Target, a lipoprotein from Pseudomonas: MKTTLATLTLAALLLNGCATPKQWEATGGSKNDGLVQVSYEQGQFESGQSDAAQGLQVATARCKTWGYRNAEITGSEKSICRTMGQFNCLQTTVTQDYLCQK

Starting minibinder: GPMDFKAIYERMPPSLRRPLRAIVKAIRAEKEEFGSSPEVIKRVIKLIRKSNFSDFFKDYLINLALVIFLGPDYLGLSEEDKEFLERLFNQ

Here is the predicted structure of the unmutated complex.
């Protein structure tokens, strides 16, 4: 593939994506099942960037209020559209599940 | 339906408008250098897909790139959007 100044300039501009820092918050789960769900909201123009250690801290705190010892991450992140616009999703909820440990 | 380029631009955060204009200029330079072959178009789309922009903004950029390479009639744009894109492309 032939690379020129024009191609390098385009690639460089595209490497500077618009990452938006996000914080996880405990938003759901089940005390009886020892399940904590943490989530953040992501707008149409945002590429959210979260901190896994911060998510674990939030989930662990919730587990401890229920009498468990700690939390472990389970499954992959899930994205669900909360608000559909005329063209695309306007607001997405990104969720990560954790299992509480005895 | 067809993307509403002007309306999306007007809702766009100001922090994305400056990068957008720079990216449009770079895509036009790519067309000037290499023409509008399918290989060039695929290369530009691939670069956009690799970026860390939101999926929505990537789709917006891809549609702009297609208009740049293939002309405004490719997408059946409204006269309002054609006028908007002329202004955007000539800034």
């Amino acid at each position: 593939m032939k690379t020129t100044l024009a191609t390098l300039t385009l690639a460089a501009l595209l490497l500077n994506g618009c990452a938006t820092p996000k914080q996880w918050e405990a938003t759901g789960g089940s005390k009886n099942d020892g399940l904590v769900q943490v989530s953040y909201e992501q707008g149409q123009f945002e590429s959210g960037q979260s901190d896994a250690a911060q998510g674990l801290q939030v989930a662990t705190a919730r587990c401890k209020t229920w009498g468990y010892r700690n939390a472990e991450i389970t499954g992959s992140e899930k994205s669900i559209c909360r608000t559909m616009g005329q063209f695309n999703c306007l607001q997405t909820t990104v969720t990560q599940d954790y299992l509480c440990q005895k | 339906g067809p993307m509403d380029f002007k309306a999306i631009y007007e809702r766009m955060p100001p922090s994305l408008r400056r990068p957008l204009r720079a990216i449009v200029k770079a895509i036009r330079a790519e067309k000037e250098e290499f023409g509008s072959s399918p290989e060039v178009i695929k290369r530009v789309i691939k670069l956009i897909r690799k970026s860390n922009f939101s999926d929505f903004f990537k789709d917006y950029l891809i549609n702009l790139a297609l208009v740049i390479f293939l002309g405004p009639d490719y997408l059946g744009l409204s006269e309002e959007d054609k006028e908007f894109l002329e202004r955007l492309f000539n800034q």

All structures and changes in binding described here are computed by a model that assesses predicted interfaces; none is measured.

## Variant 1

Binder substitutions M3H, A22D, V44W and L47F give a predicted loss, so the starting design remains the baseline. V44 and L47 meet target L10, while A22 lies against target L13. The model cannot place the variant reliably; larger rings may crowd the first leucine, and aspartate is a poor partner for the second.

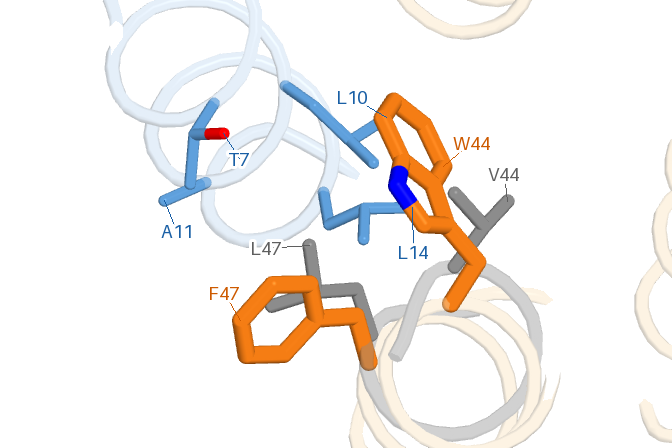
L47F and V44W near target L10 and L14, with old side chains gray, new ones orange and target residues blue. Throughout, dashed lines are the polar contacts of just the one model drawn; only those that persist from model to model count as bonds in the text.

## Variant 2

A26Y, I27V and L47M bring a large predicted loss. All three original side chains, from the binder's second and third helices, converge on target L10. Reshaping them together may spoil that fit, but the variant's position is too uncertain to single one out.

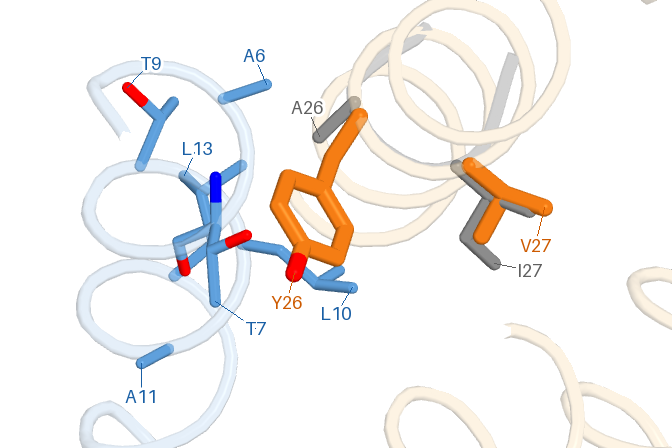
A26Y and I27V near target L10 and L13, overlaid on the baseline pose.

## Variant 3

With L47M, S51K and L61Y, the predicted loss is large. In the baseline, L47 touches target L10, loop residue S51 touches target L14, and L61 only grazes L14. No dependable pose emerges, though a long, charged lysine plausibly suits that nonpolar spot poorly.

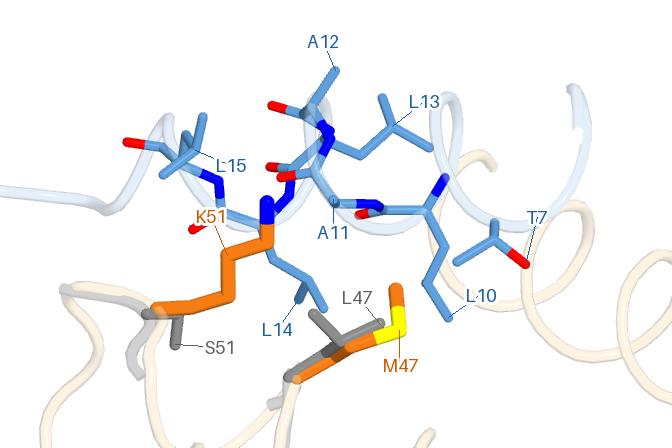
L47M and S51K near target L10 and L14, overlaid on the baseline pose.

## Variant 4

R11Q, L16F, S51E and F56A produce a predicted loss. Binder L16 and F56 normally flank target F45, with R11 at the fringe. Alanine removes a ring there, and glutamate brings charge toward target L14. Either could matter, but the new contacts are unresolved.

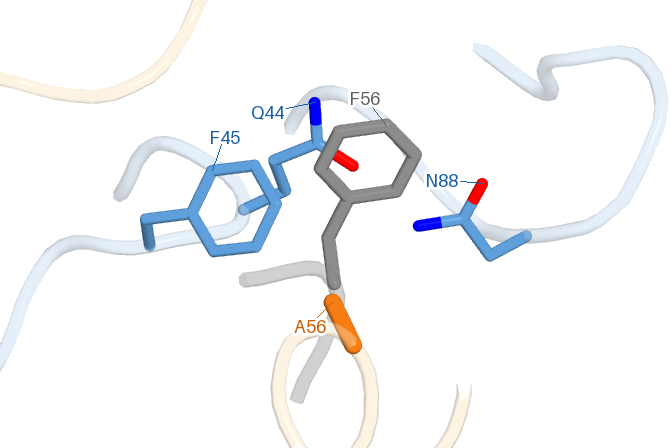
F56A beside target Q44, F45 and N88.

## Variant 5

A predicted loss follows R11E, L16I and V24A. Of the original residues, only L16 is firmly engaged, against target C18 and F45. Isoleucine branches closer to the backbone and may fit less well, although without a trustworthy pose this is conjecture.

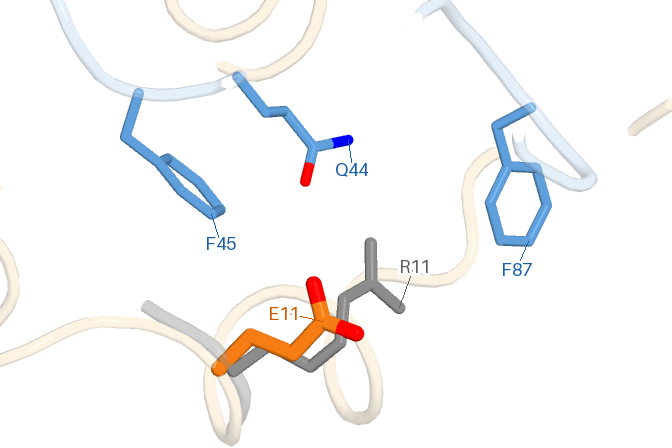
R11E near target Q44, F45 and F87, overlaid on the baseline pose.

## Variant 6

Combining I8Y, L16K, I48V and S54A causes a large predicted loss and leaves the binding geometry uncertain. Lysine puts charge where L16 covered target F45, another of whose partners, I8, grows bulkier. Alanine lacks the hydroxyl for S54's hydrogen bond to the target Q44 backbone, and valine shortens a contact with target L14.

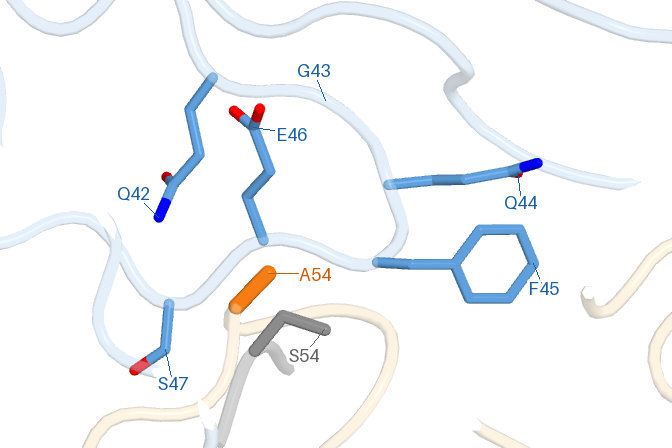
S54A beside target Q44, F45 and E46.

## Variant 7

I8L, R11I, L47I and F53Y yield a predicted loss. Binder F53 rests against target L14, G17 and C18, where an added hydroxyl may be awkward. The leucine and isoleucine swaps alter shapes facing target F45 and L10. With no settled pose, these effects cannot be separated.

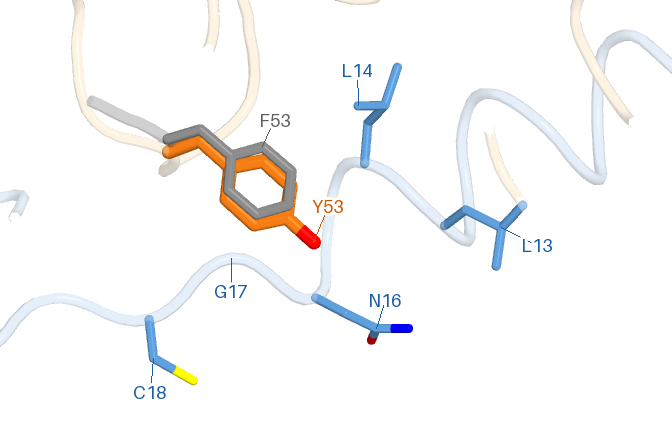
F53Y beside target L14, G17 and C18.

## Variant 8

For L16W, R43Y and N52T, the result is a predicted loss. Originally R43 touches target M1, and N52 lies on target G17 while its backbone bonds to target S47. The variant cannot be positioned with confidence; tryptophan may be too large for L16's place beside target F45.

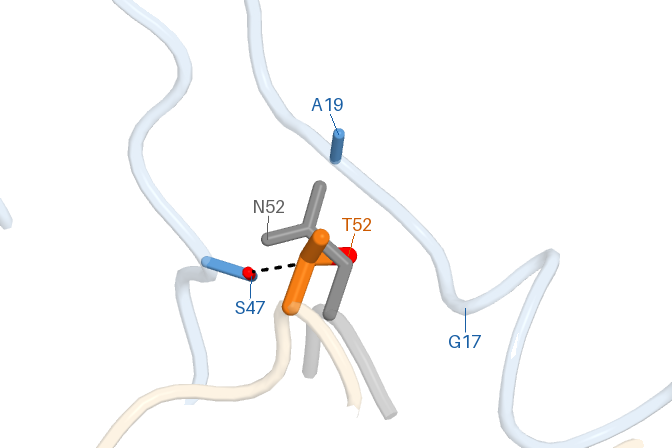
N52T near target G17, A19 and S47.

## Variant 9

L16W, E30Q and F34L lead to a predicted loss. Binder E30 hydrogen-bonds to the side chain and backbone of target T7, and F34 covers target T4. Neutral glutamine may accept those bonds more weakly, but the pose is unreliable and tryptophan is again a suspect.

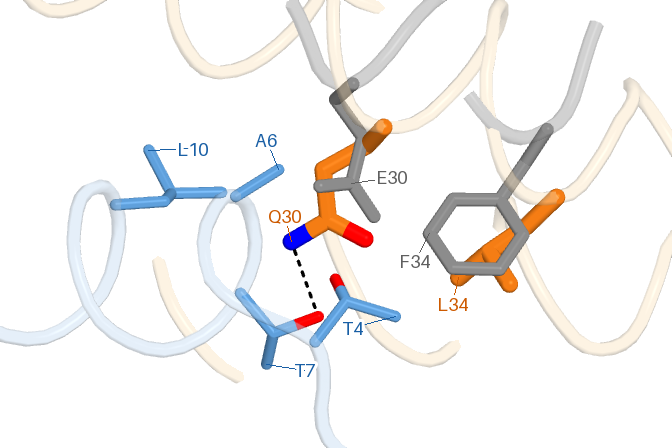
E30Q and F34L near target T4 and T7.

## Variant 10

The predicted loss from P13H, A22F, L47K and L61I is large. Histidine replaces a rigid proline against target F45, phenylalanine adds bulk by target L13, and lysine brings charge to target L10. The last seems especially unfavorable, though no credible pose confirms it.

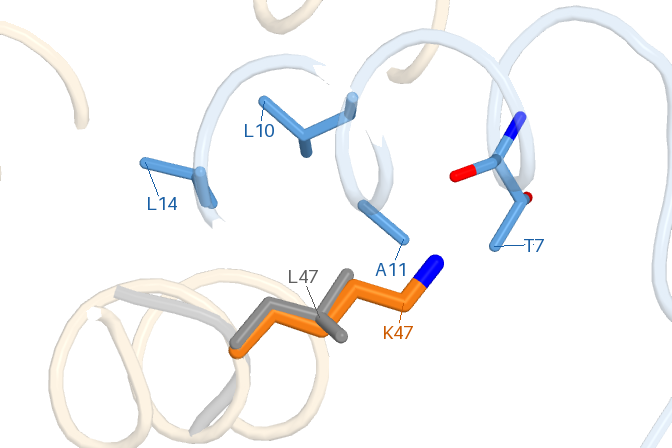
L47K near target L10 and A11, overlaid on the baseline pose.

## Variant 11

R11Q, I23M, S51A and F56T leave predicted binding essentially unchanged, and the baseline stays. Q11 now hydrogen-bonds to target Q44. T56 still touches target F45 and adds bonds to target N88 and the Q44 backbone, perhaps compensating for the missing ring. M23 and A51 preserve their predecessors' contacts with the target leucines.

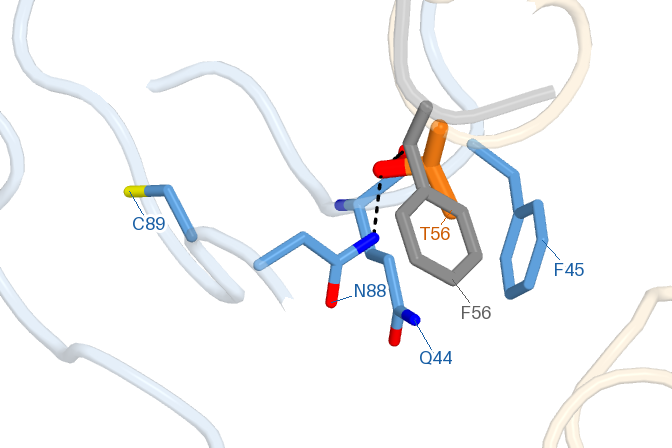
F56T beside target Q44, F45 and N88.

## Variant 12

E30Q, I48T and F53L incur a predicted loss. Both I48 and F53 cover target L14, so smaller replacements, one of them polar, may leave it poorly enclosed. Glutamine again alters the partner of target T7. The variant's own contacts remain undetermined.

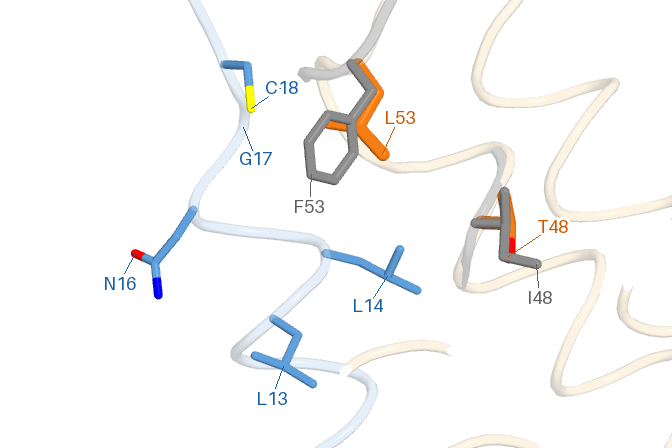
F53L and I48T near target L14, G17 and C18.

## Variant 13

R11E, P19R, A26Y and S54R deliver a large predicted gain and form the new baseline. Where S54 bonded to the backbone of target Q44, R54 also reaches those of G43 and E46. R19, replacing an unengaged proline, bonds to the target backbone at L13 and G17. Arginine's long reach and multiple donors suit exposed carbonyls.

E11 bonds to target Q44 and contacts target F45 and F87, while Y26 spreads beyond target L10 to A6, T9 and L13. R11E and A26Y both appeared in earlier losses, which suggests the arginines matter, although neither is tested alone.

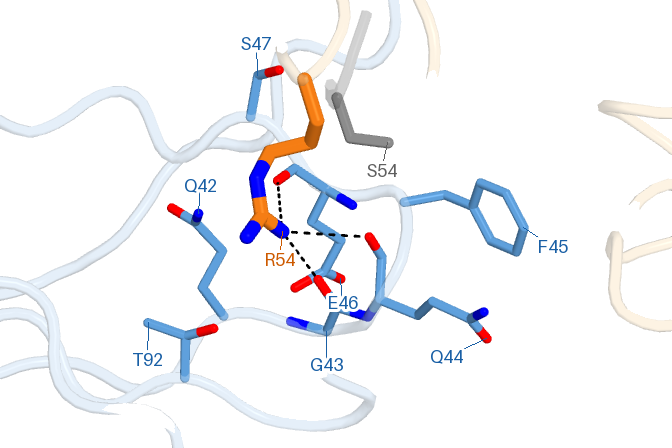
S54R beside target G43, Q44, F45 and E46.

## Variant 14

L47M, S51A and N52R add a predicted gain and are carried forward. M47 still meets target L10 and A11, and A51 presents a nonpolar methyl to target L14. R52 trades asparagine's bond to target S47 for backbone pairing with target C18, and touches target A19. A better-seated binder loop may explain the gain, since that pairing needs no particular side chain.

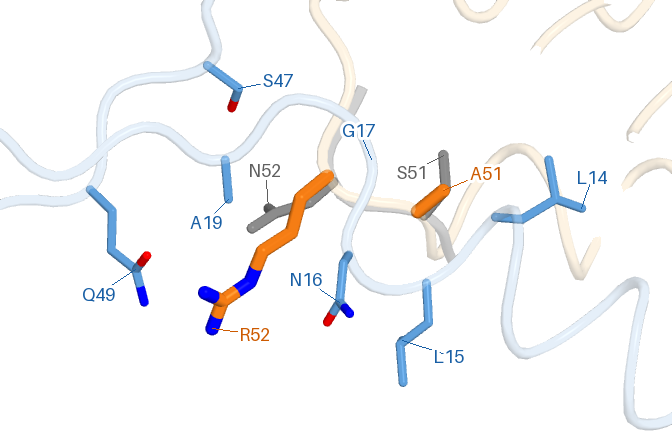
N52R and S51A near target L14, A19 and S47.

## Variant 15

Y26F, A51V and R52E result in a large predicted loss. The binder loses a hydroxyl facing the target helix, gains a branched side chain against target L14, and reverses a charge beside target A19. Disturbance of the loop at 51 and 52 is plausible, but the pose is too doubtful to tell.

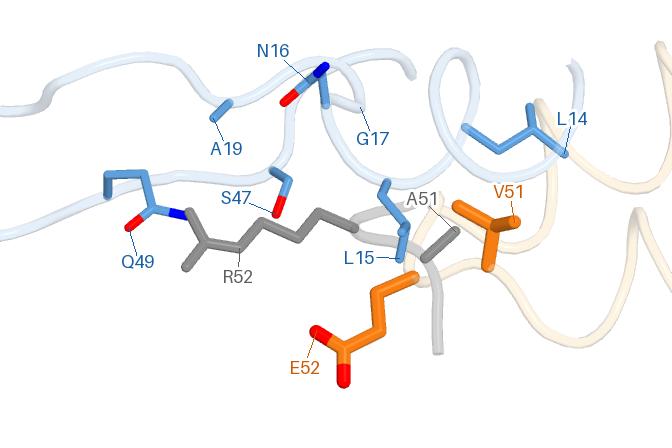
R52E and A51V near target L14, G17 and A19.

## Variant 16

A large predicted loss accompanies I8V, R52Q and F53Y. Yet V8 still touches target F45 and F87, Q52 pairs with the target backbone at both L14 and C18, and Y53 adds a bond to the target L13 backbone. Binder R19 shifts from target G17 to N16. These contacts do not readily explain the loss: extra hydrogen bonds need not mean a better fit.

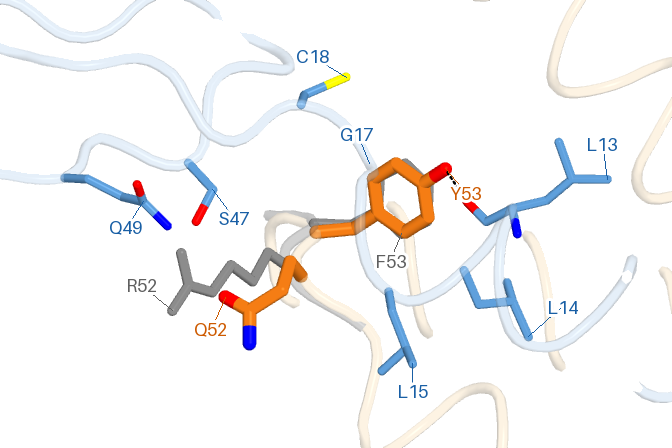
R52Q and F53Y near target L13, L14 and C18.

## Variant 17

A22L, Y26A, K50A and R87K give a predicted gain, and the baseline takes all four. L22 offers a larger nonpolar surface to target L13, while A26 retreats to touching only target L10, which binder V44 also regains. Leucine may take over tyrosine's coverage of L13 with less crowding. Binder positions 50 and 87 make no lasting target contact before or after.

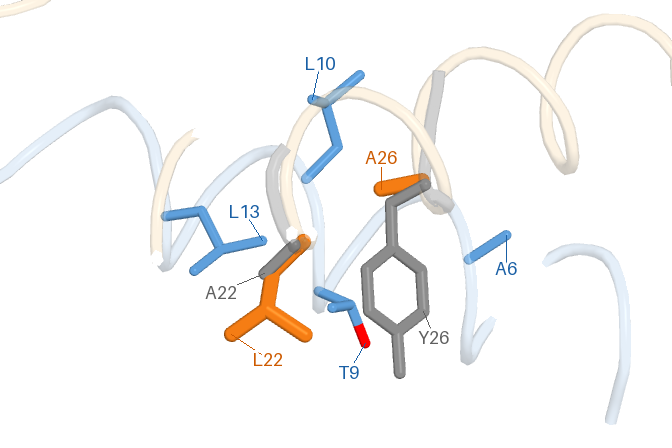
Y26A and A22L beside target L10 and L13.

## Variant 18

E11R, A51S, R54S and G76D cause a large predicted loss. S54 keeps the bond to the target Q44 backbone but loses those to G43 and E46. R11 bonds to target Q44 and N88 but leaves F87; S51 still touches target L14, and D76 stays off the interface. Binder P13, L16 and I23 also lose contacts, suggesting a wider loosening that may begin at position 54.

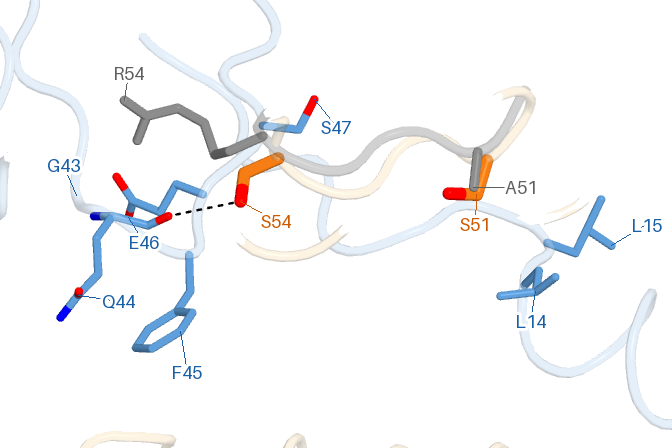
R54S and A51S near target L14, G43, Q44 and E46.

## What the target wants

The best design is variant 17, a large predicted gain over the start: GPMDFKAIYEEMPPSLRRRLRLIVKAIRAEKEEFGSSPEVIKRVIKMIRAARFRDFFKDYLINLALVIFLGPDYLGLSEEDKEFLEKLFNQ

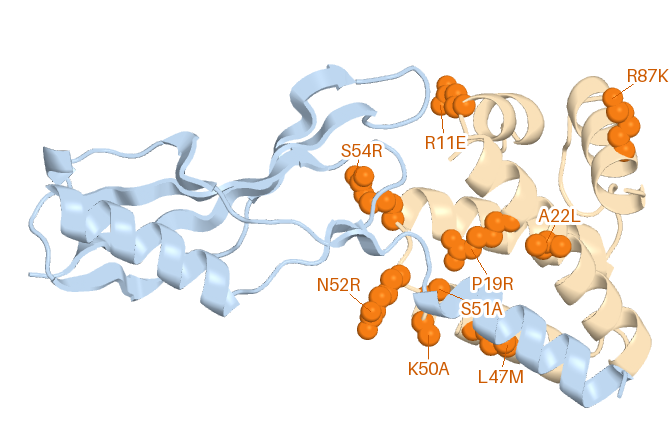
The final complex, with target pale blue, binder pale orange and side chains that differ from the start as orange spheres.

The predictions favor nonpolar coverage of two target patches. The helical L10, L13 and L14 are met by binder L22, I23, A26, I27, V44, M47, a small A51 and aromatic F53. Target F45 is surrounded by binder I8, M12, P13, L16, F56 and F57, with I8 also reaching target F87. Binder position 56 appears to tolerate a hydrogen-bonding threonine.

Around these patches, the model favors arginines at binder positions 19 and 54 to bond with the target backbone, R52 in the loop pairing with target C18, and glutamates at 11 and 30 for target Q44 and T7.

The predictions discourage charge at binder positions 22, 47 and 51, and replacement of L16, E30 or F53, all of which appear only in variants with losses. Because substitutions always come in groups, each of these preferences is an inference.